# Reading a Binding Site on TdcF, Edit by Edit

## The site and the starting design

The most distinctive residue of this site is an aspartate on an exposed loop, where both chains of an antibody Fv crowd around its negative charge. The target is the bacterial reactive intermediate deaminase TdcF, and the binder is a heavy chain (HC) paired with a light chain (LC).

Target sequence: MKREVVRVEPISTWLERWKAPASVVTCAGNMVFVSGLPPFDPATGEIAAGASIERQSELVMEQLKLCLVTAGASLDSVMKCNVFCTSAKHFATFNAVYARYFPKDPPTRIFVCIPEWTGPFDVEIDCIAMV

Starting design, both chains: VH: EVQLVQSGAEVKKPGASVKVSCKASGYNFEYSAMYWVRQAPGQGLEWIGEINVYTRKANFNEKFKSRATLTVDTSTSTAYLELSSLRSEDTAVYYCARAYDDGYWGQGTLVTVSS VL: DIQMTQSPSSLSASVGDRVTITCKASQNIDFSLAWFQQKPGKAPKGLIRSADRLLSGVPSRFSGSGSGTDFTLTISSLQPEDFATYYCQQDYSVPRTFGQGTKVEIK

Folding the sequences together gives this model.
């Protein structure tokens, strides 16, 4: 079974400029894997540094949706999300945004707080989906 | 508490340059970005540009791109706007504002350009 | 550049009135619109982002609506502290342009 890379523009180009050693989306068989991505400002391709948690959450959820659709999947076919944030204080705000994208029968999920990472943002999400 | 404190008013001759400072406190300046906006007397708001403090990348309104420079000093948590080749039309109040967080603006710096 | 056109340029209203201000973009900006309030001699203050998301600390009498090219700011019951100039701004693309402003005056 061969891993296939799916480009998702403009995100794939932005990730390459960052020289991150990761693909935005990979597929094998009927499985789709979406990378965790920083909340990019769609106007510039820069990280929306210092944006509110609500705004960062909206950006990462919109990116997730775009990646899924480009790969032939949808939010309805997501099996698992992994959510990472910088503080437990963000839990309620992130959930309010997240629930807009998964209003019924949400996928399995983990929500984890980490002490830091190497970029100026507070929320990241990845997922596994099926086609 | 988040604060943006700008340098004082300036009077300049046409053709000169001005450098406005904006000192940030109460948040992680290095993980942020800064907008610059101006307002001529009796007029509306005009977006000049922005700088991402983390990446040091700036984006400009094309109108200002040849004359404006945006810089930051992370050791003092200060952002700077420099505008060169000043004209009377550049007379305005210049504001810094924390990017992506519309509630935090500096108090404004009046720059007057007159002969 | 995306042009933002506000209507009306000014209006007079009484305390308790419902006030509606519109903002039209020269092209589609999805939901990427913010509203600001500015009082004389003061910096602008954010009210709404993403067309309809009320910022923290902003009274619930303020609301926003719209998408695409046509947007509205509504003040459901005008208060004495609401007499100010209001600006819309798009952040869909650089430059992040403002509307020309709407002055709300007490009658």

Numbering is sequential along each chain, so it differs from the usual antibody schemes. The aspartate is the target's Asp41. In the starting model HC Tyr100 hydrogen-bonds to it and packs against it, LC Arg96 forms a salt bridge with it, and HC Glu50 sits close by with the same negative charge. Around it lie three other regions of the target: the rest of its loop, from Pro42 to Ser52; a helix carrying Glu54, Arg55, Glu58 and Glu62; and a second loop with Gly119 and Pro120.

The structures are computed, not measured, and so are the outcomes: each variant is ranked by how a structure prediction model scores its interface. Whether any of these designs really binds is unknown. Each variant is built on the working design, the best so far.

## The edge near Thr44

The first edit puts phenylalanine in place of HC Asn59, in CDR-H2. The variant is expected to be a stronger binder, so Phe59 joins the working design. Asn59 makes only slight contact with the target's Thr44, whereas Phe59 packs against both Thr44 and Glu46. A likely reason is size: the larger aromatic side chain covers more of this edge than the small polar one.

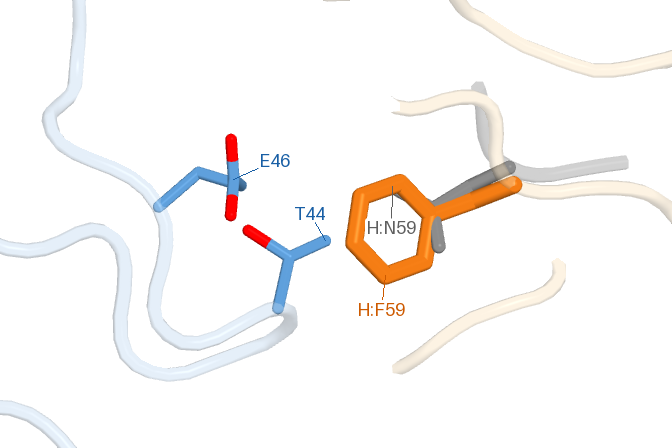
Phenylalanine (orange) in place of HC Asn59 (gray), beside the target's Thr44 and Glu46 (blue). Each close-up shows one of several predicted models, with close polar atoms joined by dashes; the text follows the consensus of the predictions, so the two can differ.

## Around Asp41 and the neighbouring helix

Three edits come together here: tyrosine in place of HC Ser32 (CDR-H1), serine in place of HC Tyr100 (CDR-H3), and asparagine in place of LC Asp91 (CDR-L3). Predicted affinity falls sharply, and the working design stays as it was. In that design Tyr100 holds Asp41 and packs along Ala48, Ala49 and Ala51, while Ser32 and Asp91 only graze the target. The model does not settle on a placement for the variant, so its new contacts can't be read. Losing the large tyrosine ring may contribute, but this variant can't separate the three edits.

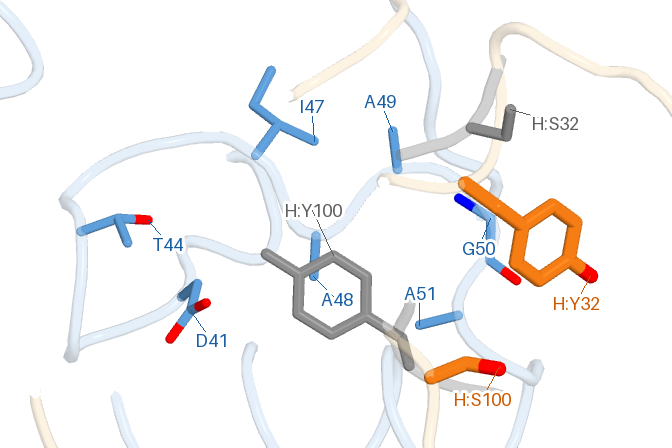
Serine in place of HC Tyr100 and tyrosine in place of HC Ser32, laid onto the earlier design's pose near the target's Asp41 and Ala48 to Ala51.

The next variant changes three light-chain arginines: histidine in place of Arg49 (framework), leucine in place of Arg53 (CDR-L2), and lysine in place of Arg96 (CDR-L3). It ranks lower, and none of the edits is kept. Arg49 forms salt bridges with the target's Glu54 and Glu58; His49 still packs on Glu54 and Arg55 but makes no salt bridge. Leu53 also gives up a salt bridge to Glu54, while Lys96 keeps the one to Asp41. Weaker charge pairing with the acidic helix is a plausible reason, though the edits can't be told apart.

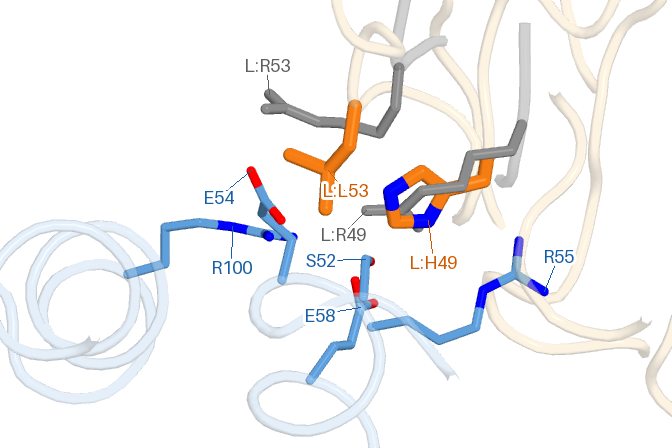
Histidine in place of LC Arg49 and leucine in place of LC Arg53, near the target's Glu54, Glu58 and Arg100.

Serine in place of HC Tyr100 now appears alone. Computed binding goes down by a large margin, so Tyr100 stays. The serine only brushes Gly50 and Ala51; the contacts with Asp41, Ala48 and Ala49 are gone. HC Asp101 gains a hydrogen bond to the target's Ser52, which evidently does not compensate in the prediction. Serine is probably too small to fill the space of the aromatic ring, and this single edit is enough for a large predicted loss.

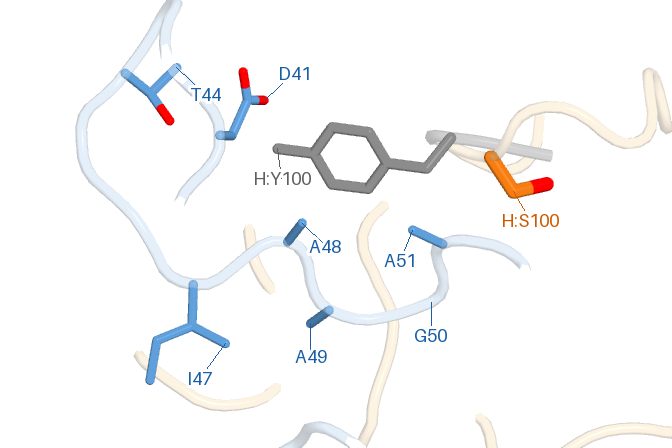
Serine in place of HC Tyr100, near the target's Asp41 and Ala48 to Ala51.

## The heavy chain's first loop

Another combination places serine at HC Tyr31 (CDR-H1), lysine at LC Arg53 and alanine at LC Val94 (CDR-L3). This variant is expected to be a much weaker binder, and the working design is unchanged. Residue 31 keeps its backbone-to-backbone hydrogen bond with the target's Gly50 after the edit, but Ser31 packs only on Pro120, where Tyr31 also covers Gly119. Lys53 loses the salt bridge to Glu54 and remains close to the like-charged Arg100. Val94 touches the target only lightly, and so does its replacement. Smaller side chains and a lost charge pair may both matter; no single edit can be blamed.

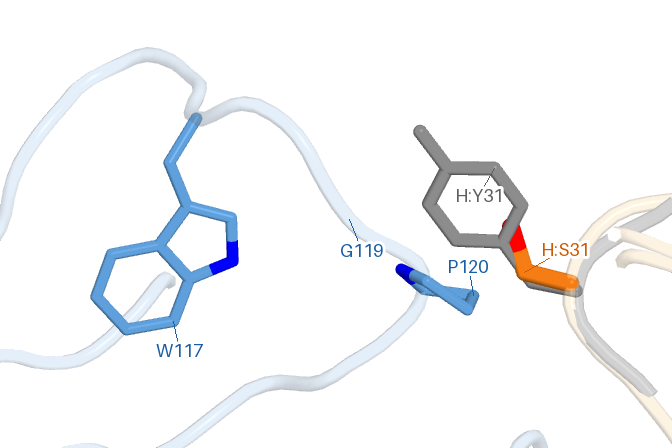
Serine in place of HC Tyr31, near the target's Gly119 and Pro120.

Next comes proline in place of HC Ser32, by itself. Predicted affinity drops steeply, and Ser32 remains. Ser32 has only slight contact with Ala49 and Gly50, so lost contacts explain little, and the variant's placement is too uncertain to supply new ones. One possibility is that proline, with its restricted backbone, disturbs the shape of the loop.

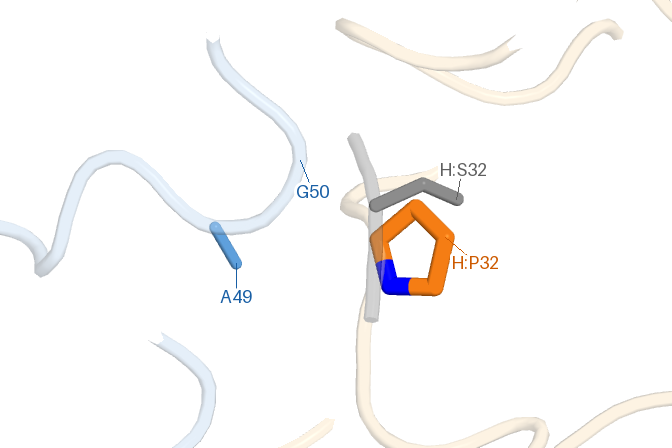
Proline in place of HC Ser32, near the target's Ala49 and Gly50.

One position along, glutamate replaces HC Ala33. The variant ranks far lower, and the alanine is retained. Ala33 lies lightly against the target's Ala49, and once again the model gives no dependable placement after the edit. A plausible reading is that a bulky, charged side chain suits poorly a spot occupied by a small, nonpolar one.

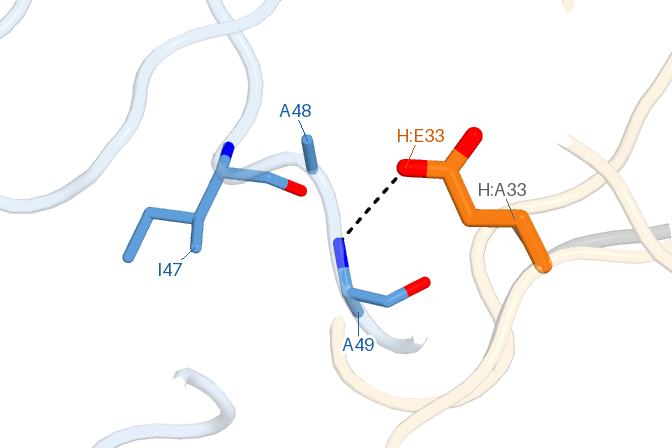
Glutamate in place of HC Ala33, near the target's Ala48 and Ala49.

## Charged positions on both chains

Glycine in place of LC Arg96 removes a side chain altogether. Computed binding goes down, and Arg96 stays. The salt bridge to Asp41 disappears, and Gly96 has no lasting contact with the target. Elsewhere HC Asn52 comes to pack on Glu46, while HC Tyr31 no longer packs on Gly119. The missing positive charge opposite Asp41 is the simplest explanation.

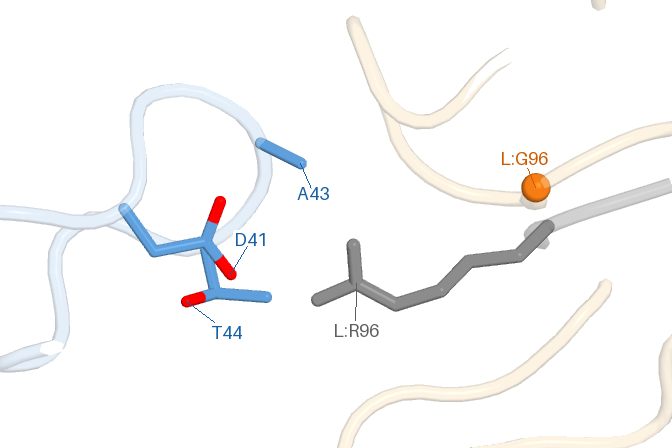
Glycine in place of LC Arg96, near the target's Asp41.

Glutamine in place of LC Arg49 is also tested alone. It is expected to be a weaker binder, so the arginine is kept. Arg49 pairs with both Glu54 and Glu58 and packs on Glu54 and Arg55, despite its like charge with Arg55. Gln49 merely skims Ser52. Glutamine is polar but uncharged, so it cannot form those salt bridges, which probably accounts for the fall.

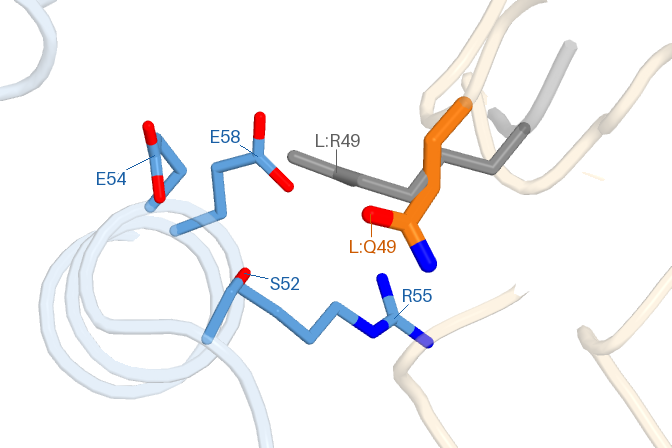
Glutamine in place of LC Arg49, near the target's Ser52, Glu54 and Glu58.

Histidine then takes the place of HC Glu50, in CDR-H2. Predicted affinity is much lower, and Glu50 is kept. This is a puzzle, since Glu50's one listed contact is an apparently unfavorable closeness to Asp41, negative beside negative. The variant has no settled placement, and the contacts do not explain the result.

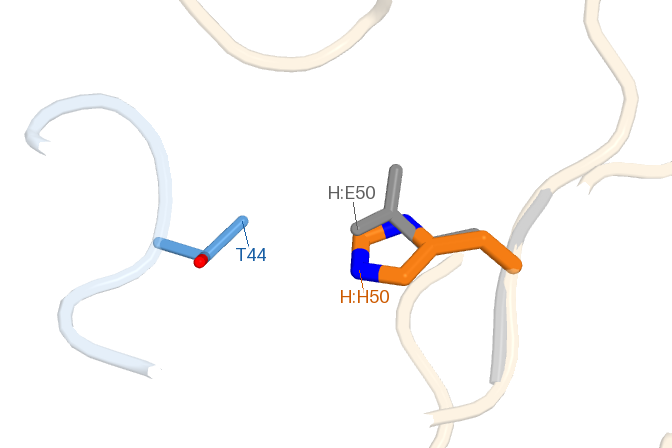
Histidine in place of HC Glu50, laid onto the earlier design's pose near the target's Thr44.

Three more edits arrive as a group: tryptophan in place of HC Ser32, lysine in place of LC Arg49, and asparagine in place of LC Arg96. The group ranks far lower and is dropped. The working design has a lightly touching serine and two arginines in salt bridges; in the variant, none of the three positions can be placed with confidence. Asparagine lacks the charge to pair with Asp41, which may contribute, but lysine does carry a positive charge, and its own effect remains unknown.

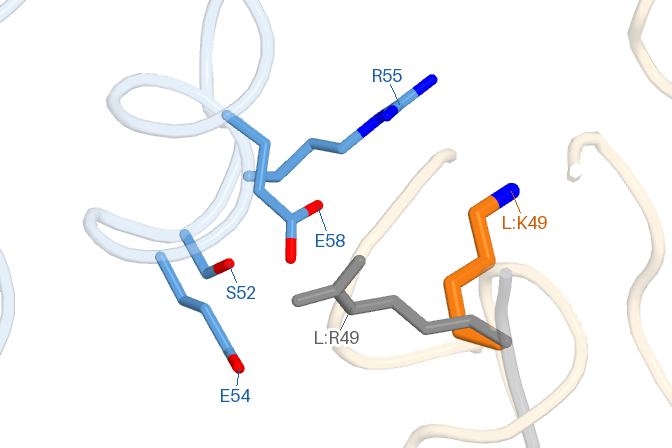
Lysine in place of LC Arg49, laid onto the earlier design's pose near the target's Glu54 and Glu58.

## The light chain's first loop

Tyrosine in place of LC Ser32, in CDR-L1, is a single edit. Predicted affinity rises, and Tyr32 enters the working design alongside HC Phe59. Ser32 has no steady contact with the target, but Tyr32 packs on Pro42, Arg55 and Leu59. Nearby, LC Phe31 now packs on Glu58 and Glu62, and LC Ser50 hydrogen-bonds to Glu58, while HC Tyr31 loses its packing on Gly119. The gain plausibly comes from a large aromatic side chain reaching a surface that serine leaves uncovered.

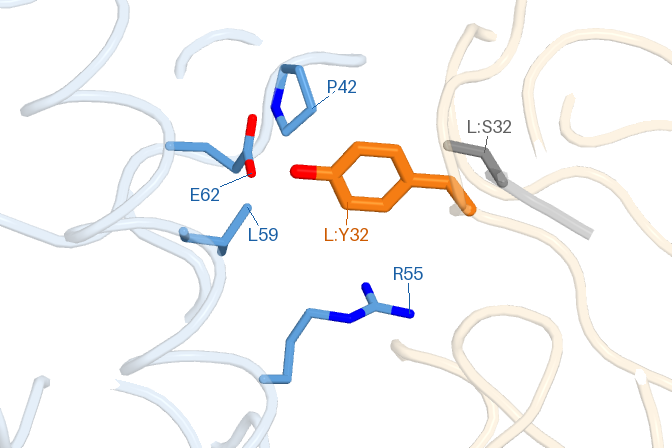
Tyrosine in place of LC Ser32, near the target's Pro42, Arg55 and Leu59.

## From CDR-H3 to the Pro120 loop

Asparagine now replaces HC Tyr100. The variant is expected to be a far weaker binder, and Tyr100 stays. In the current working design the tyrosine packs on Asp41, Ala48 and Ala51. Asn100 keeps only the packing on Ala51, adding a side-chain hydrogen bond to the backbone of Gly50; HC Asp101 also gains one to Ser52. New polar contacts appear unable to replace the tyrosine's broad aromatic surface.

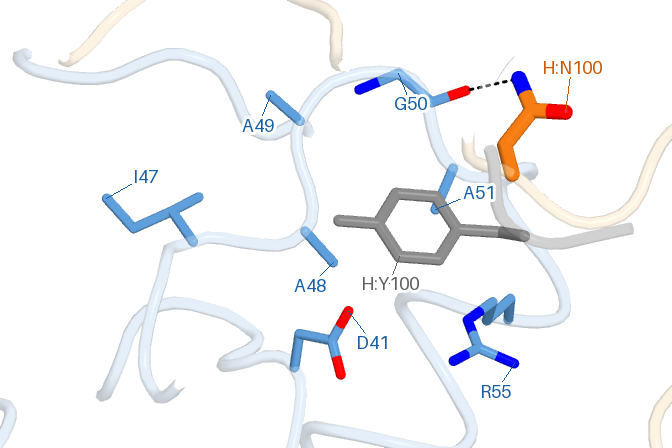
Asparagine in place of HC Tyr100, near the target's Asp41, Ala48, Gly50 and Ala51.

A further set combines arginine in place of HC Tyr31, tryptophan in place of HC Tyr54 (CDR-H2), and tryptophan in place of LC Tyr92 (CDR-L3). Computed binding goes up, and all three join the working design. Arg31 keeps the backbone bond to Gly50 and the packing on Pro120, and its side chain adds a hydrogen bond to the backbone of Gly119. Trp54 packs on Gly119 as well as Pro120. Trp92 packs on Pro42, though the backbone-to-backbone hydrogen bond between residue 92 and Ala43 is lost, as is HC Lys57's salt bridge with Glu46. Wider aromatic cover over the prolines may help, but the edits can't be credited separately.

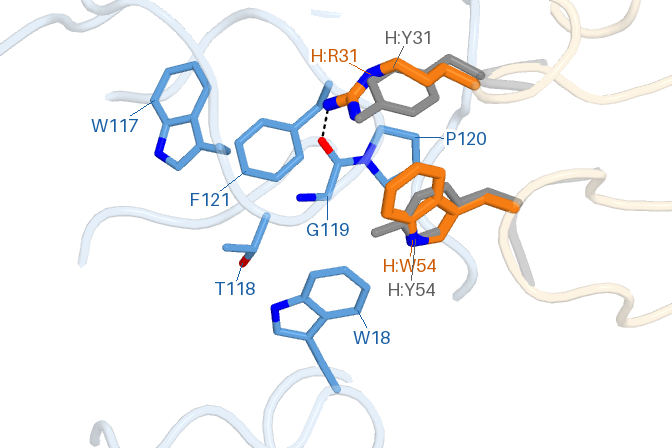
Arginine in place of HC Tyr31 and tryptophan in place of HC Tyr54, near the target's Gly119 and Pro120.

Valine in place of HC Asp101, in CDR-H3, leaves the predicted ranking essentially level, so the working design keeps its aspartate. Asp101 hydrogen-bonds to Ser52; Val101, which is nonpolar, has no steady contact with the target. HC Tyr100 also loses its hydrogen bond to Asp41, while HC Lys57 regains its salt bridge with Glu46. Perhaps these changes offset one another.

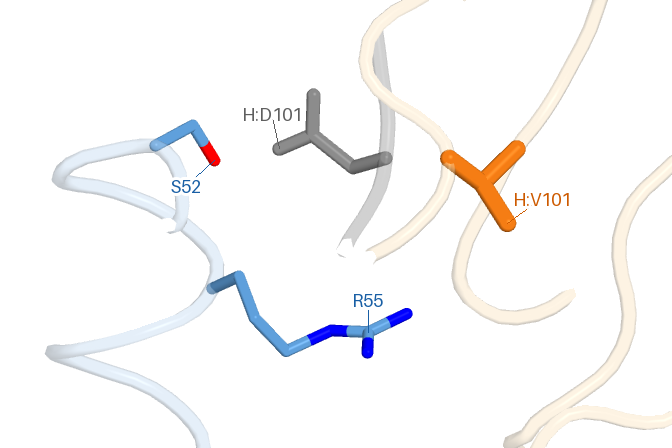
Valine in place of HC Asp101, near the target's Ser52 and Arg55.

## The best design

The overall best is the working design with five edits: HC Arg31, Trp54 and Phe59, and LC Tyr32 and Trp92. It ranks far higher than the starting design, and its interface is predicted with confidence.

Best design, both chains: VH: EVQLVQSGAEVKKPGASVKVSCKASGYNFERSAMYWVRQAPGQGLEWIGEINVWTRKAFFNEKFKSRATLTVDTSTSTAYLELSSLRSEDTAVYYCARAYDDGYWGQGTLVTVSS VL: DIQMTQSPSSLSASVGDRVTITCKASQNIDFYLAWFQQKPGKAPKGLIRSADRLLSGVPSRFSGSGSGTDFTLTISSLQPEDFATYYCQQDWSVPRTFGQGTKVEIK

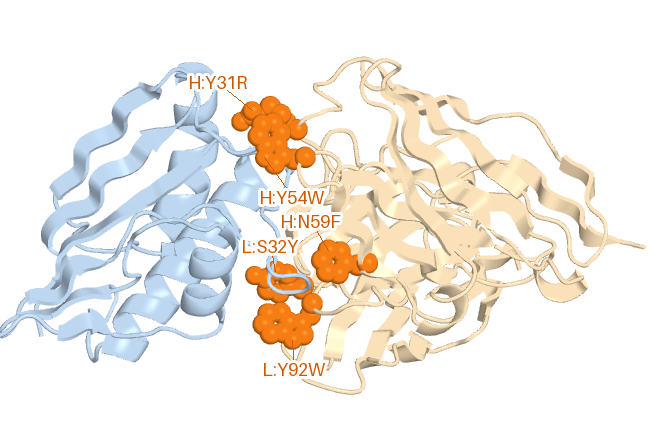
The whole final complex, with the target in pale blue, the binder in pale orange, and the side chains that differ from the start as orange spheres.

## What this target wants from a binder

The predictions favor a large aromatic residue at the centre. HC Tyr100 packs on Asp41 and the alanines beside it, and both smaller polar replacements, serine and asparagine, bring large predicted losses when tested alone.

Around that centre, they favor positive charge on the light chain. Arg96 faces Asp41 and Arg49 faces Glu54 and Glu58; removing either charge alone lowers predicted affinity. Lysine at these positions was tried only in combinations, so it remains an open question. Arg53 also pairs with Glu54, and both variants that change it rank lower, but always alongside other edits.

At the rim, aromatic side chains look useful. HC Phe59 over Thr44 and Glu46, and LC Tyr32 over Pro42, Arg55 and Leu59, each earn their place alone. HC Trp54 at Pro120 and LC Trp92 at Pro42 fit the same pattern, but they arrived together with HC Arg31, so their separate value is unproven.

The inner part of the heavy chain calls for restraint. Proline at Ser32, glutamate at Ala33 and histidine at Glu50 each bring a large predicted loss, even though the original residues touch the target little or, for Glu50, seemingly unfavorably. Larger aromatics at Ser32 appear only in combinations that also fail. HC Asp101 looks more tolerant, at least of valine. A sparse list of contacts, then, does not mean that a position is free to change.